Interviewer: How does a nanobody grip a largely helical surface where acidic and basic side chains lie among aromatic and greasy ones? That is the problem posed by this DUF3016 domain-containing protein from a Gammaproteobacteria bacterium.

The target is: MRAIRNGIILVLLLGIAGLAEAKRTEFLVNLENNTILTSSGKPPSIEAVAQAIRAAGASQAYPWTASGGDSGVLQLTTLVRNKHTVVVNVTFDTKTYGIRYASSINMNYKNKAGIGKEIIHPFYNDWVALLKQGIDAELQKL

The starting nanobody is: DVQLVESGGGLVQPGGSLRLSCAASESILSGYSIAWYRQGPGEQRELVAVILGDGVPTYADSVKGRFTISRDNAKNMVYLLMSNLRPEDTAVYYCNRLNGRPWGQGTQVTVSS

Predicted complex (target, then binder):
């Protein structure tokens, strides 16, 4: 639906410090081809991988709600302070997983066609990096 | 390019407390996620605590309930209050922007009886 105008408070902060706000975007990072490492040293079942991803998402400071999972794809959504919505697709099998941007609300996402790159608020890259760290920790338990 | 300077380390007995400080230039600390890492002797550097750009903290399991990360935007400082210190907390502690480079020199914390 919408990340709502309560994010406008952030816009007010941007209005005076326009040059400083230019530093508030980064190239969007997709975290692909992450090897699944377990303490057992054995490949986990695909169901165990899916559960590790759900558990990691739920335990984040801003929890991710999971949906899907039937075809080796979980869609994870987080809503931060009723202002920012981020959706990622986590693709996985028994050996690797990847985290790719799907959509967002109020994250200043832009596809810069001239450079073939996507940019986004740095919080996206931070939240996804911590999600990855959480997934790796849950997978390690297997 | 912002330099982050760690301080506040020292020698402390088990059960003791220290507060580490991370000083940054005014222009970067607000709105960025700042992390404390540590590296023990012969070990890989590990994440200890993060304060997200909006002020929300998160902690590694090994330090939950004992360490507190906080931010003072007016002073452009991030702190790590370490309580109930144990010998295994002995390490060089570094602060950086989450996923940032380069690393500073760090500050040594030694916990010994």
């Amino acid at each position: 639906m919408r990340a709502i105008r309560n994010g406008i408070i952030l816009v007010l902060l941007l209005g005076i410090a326009g040059l400083a706000e230019a530093k508030r975007t980064e190239f969007l990072v997709n975290l692909e081809n992450n090897t699944i490492l377990t303490s057992s040293g054995k490949p986990p079942s695909i169901e165990a991988v899916a559960q590790a991803i759900r558990a990691a998402g739920a335990s984040q400071a801003y929890p991710w709600t999971a949906s899907g999972g039937d075809s080796g794809v979980l869609q994870l959504t987080t809503l931060v302070r009723n202002k920012h919505t981020v959706v990622v697709n986590v693709t996985f099998d028994t050996k690797t997983y990847g985290i790719r941007y799907a959509s967002s609300i109020n994250m200043n996402y832009k596809n810069k066609a001239g450079i073939g790159k996507e940019i986004i608020h740095p919080f996206y890259n931070d939240w996804v990096a911590l999600l990855k760290q959480g997934i790796d920790a849950e997978l390690q338990k297997l | 390019d912002v330099q982050l300077v760690e301080s506040g380390g020292g020698l402390v007995q088990p059960g003791g407390s220290l507060r580490l400080s991370c000083a940054a230039s005014e222009s970067i600390l607000s709105g960025y996620s700042i992390a404390w890492y540590r590296q023990g002797p012969g070990e890989q550097r590990e994440l200890v605590a993060v304060i997200l750009g909006d002020g929300v903290p998160t902690y590694a399991d090994s330090v939950k309930g004992r360490f507190t990360i906080s931010r003072d935007n007016a002073k452009n400082m991030v702190y790590l209050l370490m309580s109930n210190l144990r010998p295994e907390d002995t390490a060089v502690y570094y602060c950086n922007r989450l996923n940032g480079r380069p690393w500073g020199q760090g500050t040594q914390v030694t916990v010994s009886s």

Designer: It has to match charge and shape together. All structures and binding effects here are computed, not measured, and numbering is sequential along each chain, not by an antibody scheme.

Initially, the binder's S33 in CDR1 hydrogen-bonds to target D126. In CDR2, L52 and D54 lean on target Y62, and D54 pairs with target R81. In CDR3, R97 pairs with target E26 while L98 covers target D126 and L130. Framework L47 meets target Q133.

Interviewer: Is it true that S30D+G31F+V56L would leave binding unaffected?

Designer: No, predicted binding rises. The pose shifts, and in CDR1, D30 gains a backbone hydrogen bond to target R24, while F31 rests on that arginine, which glycine only grazed. L56 in CDR2 reaches target A61 and Y62 more fully than valine, and binder D54 picks up target F123. Added nonpolar contact plausibly helps, though no mutation can take sole credit. All three carry forward.

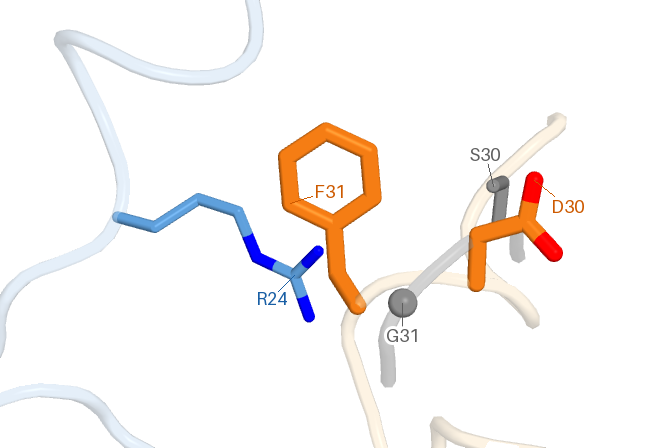
G31F and S30D beside target R24, with old side chains gray, new ones orange and target residues blue. In every panel, a dashed line is a polar contact in that particular model; only those that persist from model to model count as bonds in the text.

Interviewer: Should D30E+S33H+L56K be avoided?

Designer: Yes, predicted binding drops sharply, with no reliable pose. Histidine replaces the small serine bonded to target D126, and lysine puts a charge where leucine met target A61 and Y62. Either could be costly, and D30E may contribute too.

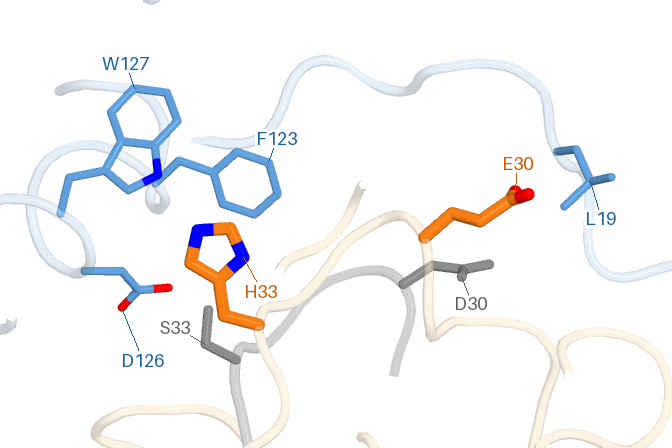
S33H and D30E with target L19, F123, D126 and W127.

Interviewer: Might L56S alone be expected to bind more poorly?

Designer: Yes, far poorer binding is expected, and the complex no longer settles convincingly. Serine is short and polar, so it probably cannot replace leucine's hydrophobic contact with target A61 and Y62.

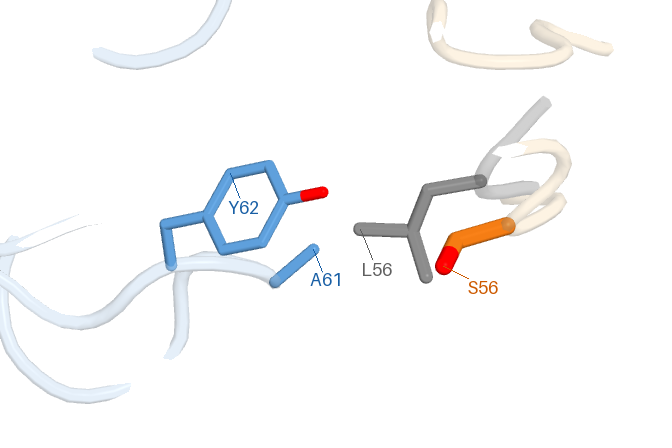
L56S with target A61 and Y62.

Interviewer: What is your verdict on T58V: a help, a hindrance or neither?

Designer: A predicted help, so it joins the best design so far. The contacts don't explain why. This CDR2 threonine brushed target A61 and L130, and valine, with a methyl replacing the hydroxyl, brushes only A61. Binder L52 even loses target W127, and L56 loses A61.

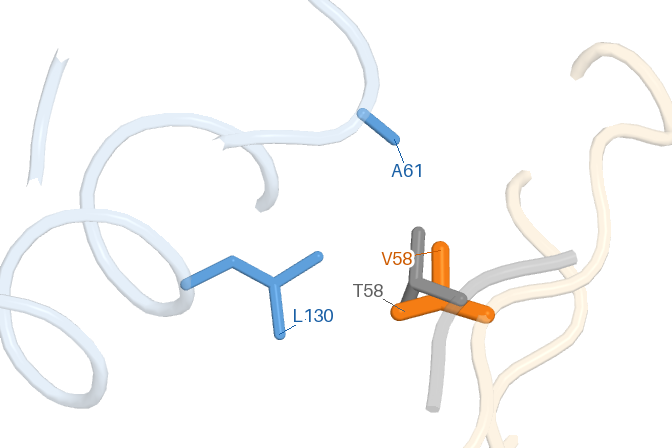
T58V with target A61 and L130.

Interviewer: Would P57T leave binding unchanged?

Designer: No, modelled binding falls steeply. Neither residue makes lasting contact with the target, and binder L56 actually regains target A61, so contacts offer no explanation. Proline restricts the backbone and may hold CDR2 in a useful shape.

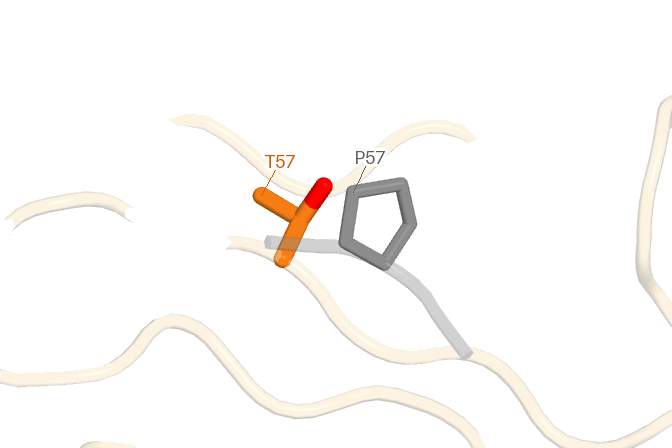
P57T, with no target residue close enough to be drawn.

Interviewer: Is F31E+G53M+D54W something to avoid?

Designer: Yes, it is predicted to bind far worse, without a trustworthy pose. It removes the F31 ring from target K23 and R24, adds bulk at a CDR2 glycine beside target F123, and gives up D54's salt bridge to target R81. Their separate costs are unknown.

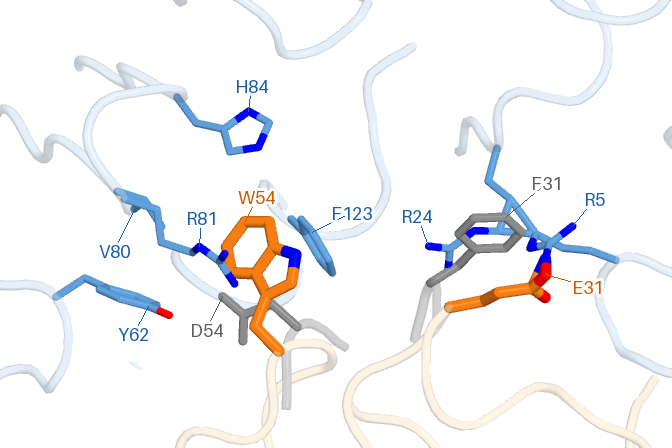
D54W and F31E with target residues including R24, Y62, R81 and F123.

Interviewer: Would you expect S33E+N99Y to bind more poorly?

Designer: Yes, much more poorly, and no clear binding mode emerges. Binder S33 was hydrogen-bonded to target D126, so glutamate would probably bring two negative charges together. N99 in CDR3 only skimmed target A129, and tyrosine's share of the loss is unclear.

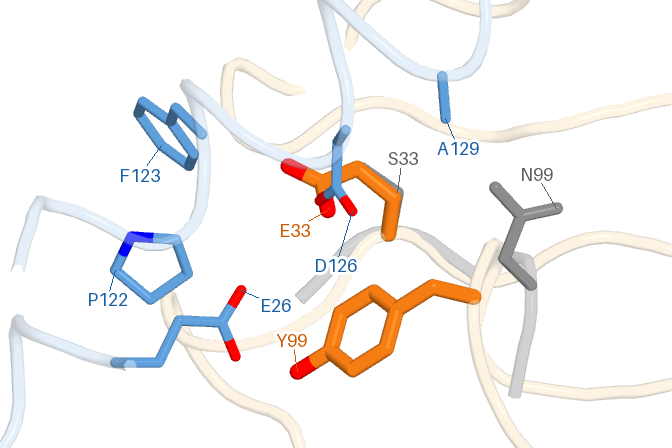
N99Y and S33E laid onto the earlier design's pose, with target E26, P122, F123, D126 and A129.

Interviewer: Does Y32G+D54V+N99R help, hinder or neither?

Designer: It is a large predicted hindrance, leaving the pose uncertain. Glycine removes the CDR1 ring that lay on target P122, and valine cannot keep aspartate's salt bridge to target R81 or its hydrogen bond to Y62. Arginine also adds charge near target A129. Any of these could contribute.

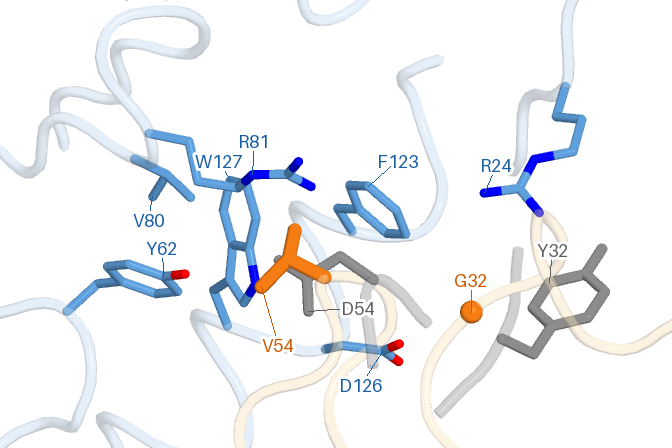
D54V and Y32G with target residues including R24, Y62, R81 and F123.

Interviewer: Is binding indifferent to L98N?

Designer: No, computed binding drops heavily, with no dependable pose. This CDR3 leucine lay across target D126, A129 and L130. Asparagine is similar in size but polar, which suggests that this stretch of helix favors a hydrophobic partner.

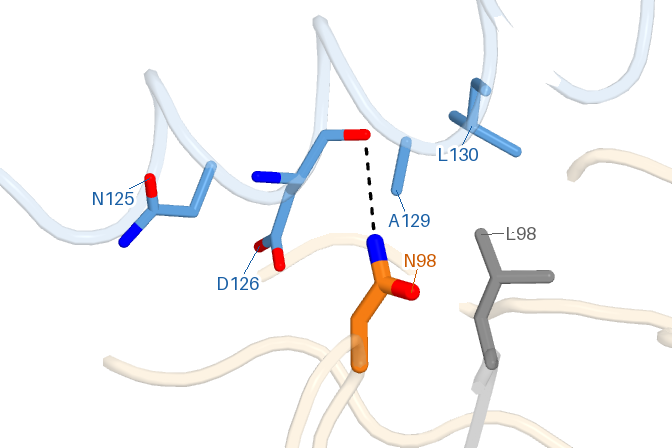
L98N with target N125, D126, A129 and L130.

Interviewer: Should we steer clear of G53S?

Designer: Yes, the predicted loss is large. Serine presses on target F123, which glycine hardly reached, but neighboring binder D54 stops packing against both F123 and Y62. Even a small side chain may crowd this part of CDR2 or alter a backbone turn that glycine permits.

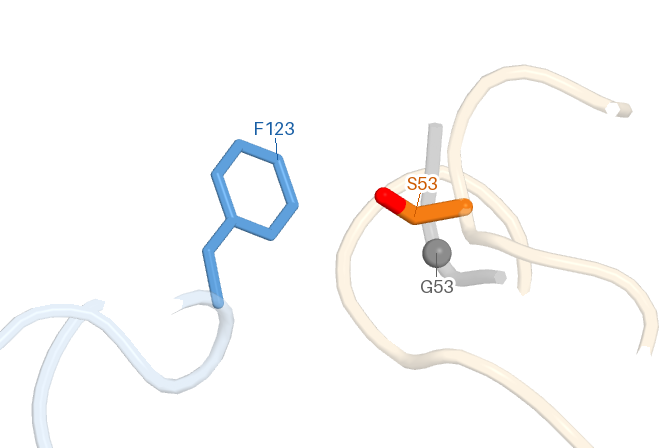
G53S beside target F123.

Interviewer: Might L29F+L56A+V58S weaken binding?

Designer: Yes, it is expected to be far weaker, with no settled placement. L29 in CDR1 had no regular target contact, L56 lay on target Y62, and V58 grazed target A61. Shortening residue 56 echoes L56S and is a reasonable suspect, but the other mutations aren't cleared.

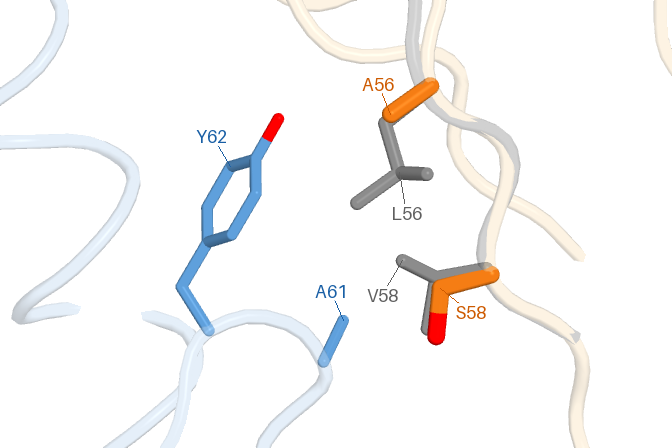
L56A and V58S laid onto the earlier design's pose, with target A61 and Y62.

Interviewer: How would you judge S33N: helpful, harmful or neutral?

Designer: Very harmful in the prediction. Asparagine still hydrogen-bonds to target D126 and adds contact with F123, but serine's backbone bond and close packing with D126 disappear. The pose moves: binder F31 gains a backbone bond to target R24, while Y32 leaves target P122 and D54 leaves F123. Fit seems to matter here as well as hydrogen bonding.

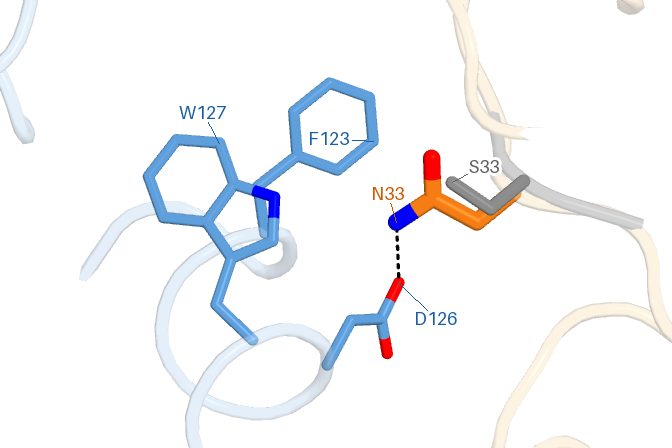
S33N with target F123, D126 and W127, the old binder laid onto the new pose.

Interviewer: Is it true that L29Y+D54E makes no difference?

Designer: No, predicted binding improves, and both enter the best design so far. Y29 rests on target K23, where leucine had no steady partner. E54 keeps the negative charge with one more carbon of reach, pairing with both target R24 and R81 and adding a backbone bond to R81, though it lets go of Y62. Binder F31 gains target H121 and F123, V50 gains L130, and Y32 loses P122. The double salt bridge is an attractive explanation, but neither mutation is isolated.

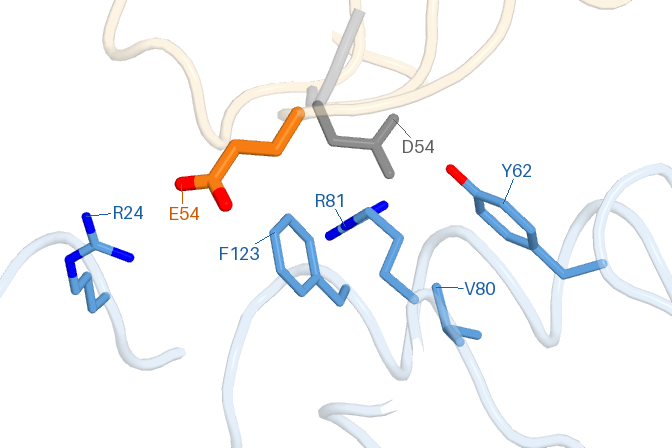
D54E with target R24, Y62, V80, R81 and F123.

Interviewer: Is S33Y best avoided?

Designer: Yes, expected binding plunges and the pose becomes unreliable. Tyrosine keeps a hydroxyl, but on a large ring that probably cannot fit where serine nestles against target D126. Every larger replacement at binder position 33 so far is consistent with limited room.

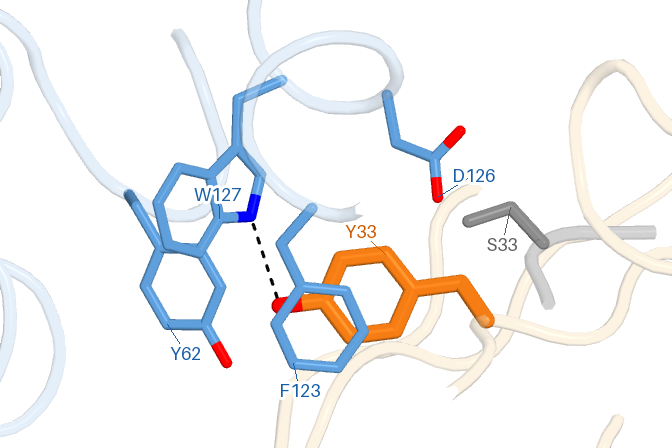
S33Y with target Y62, F123, D126 and W127.

Interviewer: Might the R97T mutant bind less well?

Designer: Yes, it is predicted to bind far less well, with no convincing pose. The arginine formed a salt bridge from CDR3 to target E26. Threonine has neither the charge nor the reach, so an anchor is probably lost.

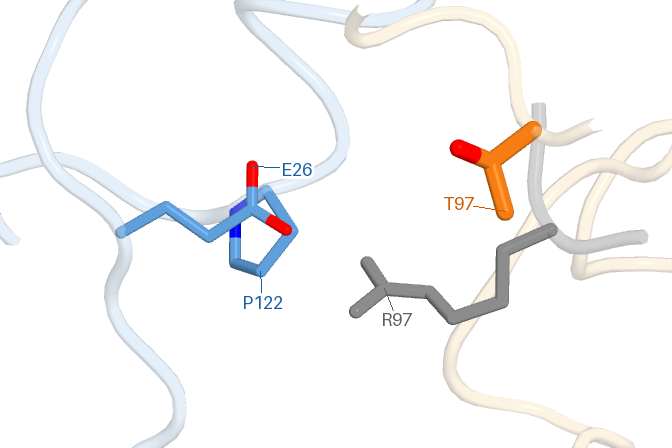
R97T with target E26 and P122.

Interviewer: Your verdict on G53L+L56V: help, hindrance or neither?

Designer: A major hindrance as modelled, and the binder finds no definite position. Leucine adds bulk where glycine skirted target R81 and F123, while valine shortens the side chain on target Y62. The starting design adopts a pose with V56, and G53S alone fared badly, so I suspect position 53 more.

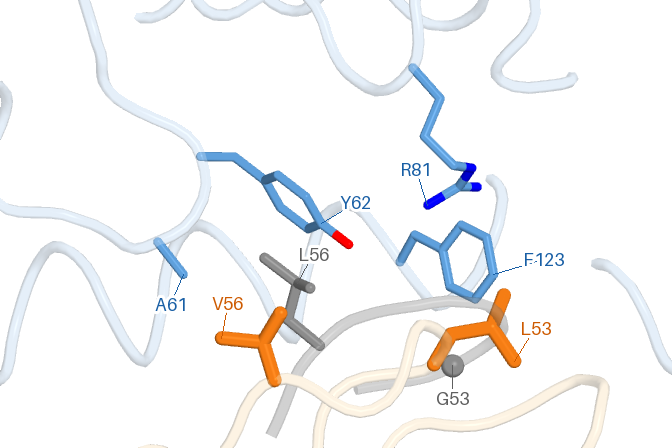
G53L and L56V with target A61, Y62, R81 and F123.

Interviewer: Would R97Q+N99K leave binding as it is?

Designer: No, predicted binding falls a long way. Q97 loses the salt bridge to target E26, while K99, replacing an asparagine that grazed target N125 and A129, pairs with both E26 and D126. Binder F31 gains target P122 and E54 gains Y62, but E54 loses its R24 salt bridge and backbone bond to R81. Relocating the positive charge apparently doesn't compensate, though the two mutations can't be separated.

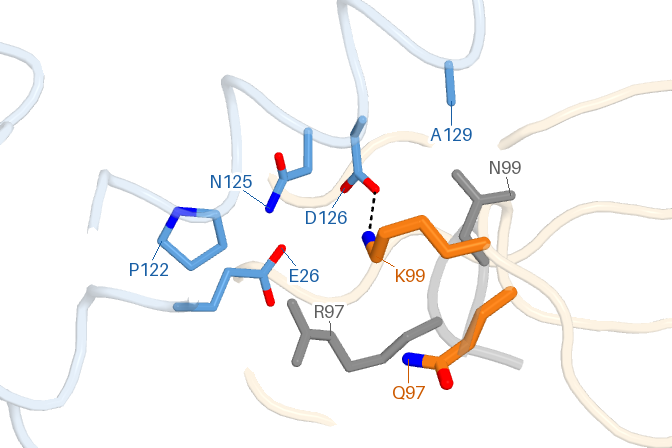
N99K and R97Q with target E26, P122, N125, D126 and A129.

Interviewer: Which design comes out best overall?

Designer: The one carrying L29Y+S30D+G31F+D54E+V56L+T58V. It is predicted to bind far better than the start, with a confidently modelled interface.

Its sequence is: DVQLVESGGGLVQPGGSLRLSCAASESIYDFYSIAWYRQGPGEQRELVAVILGEGLPVYADSVKGRFTISRDNAKNMVYLLMSNLRPEDTAVYYCNRLNGRPWGQGTQVTVSS

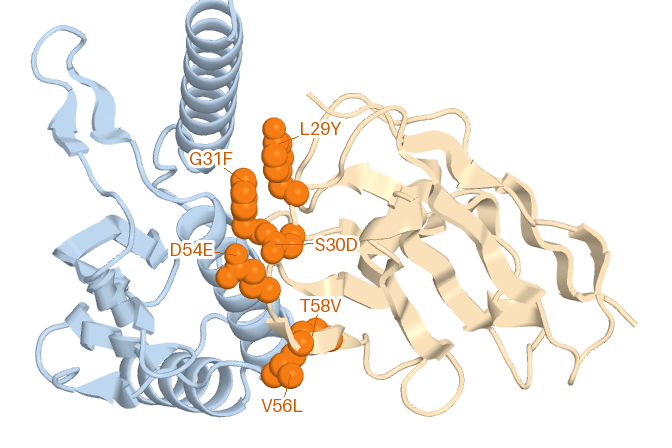
The whole final complex, with the target pale blue, the binder pale orange and side chains that differ from the start as orange spheres.

Interviewer: So what does this target want from a binder?

Designer: The predictions favor complementary charges in particular places: binder E54 between target R24 and R81, and R97 opposite target E26. They favor a small serine at 33 against target D126, and leucines at 56 on target Y62 and at 98 on D126 and L130. Binder L47, V50 and L52 extend that packing over target Q133, L130 and Y62.

Aromatic rings at binder 29 and 31 appear to suit target K23, with F31 also covering R24, H121 and F123, although both arrived alongside other mutations. G53, P57 and V58 are favored despite little direct contact.

The predictions argue against enlarging binder positions 33 or 53, putting small or polar residues at 56, making 98 polar, replacing the proline at 57, or removing the charge at 97 and probably 54.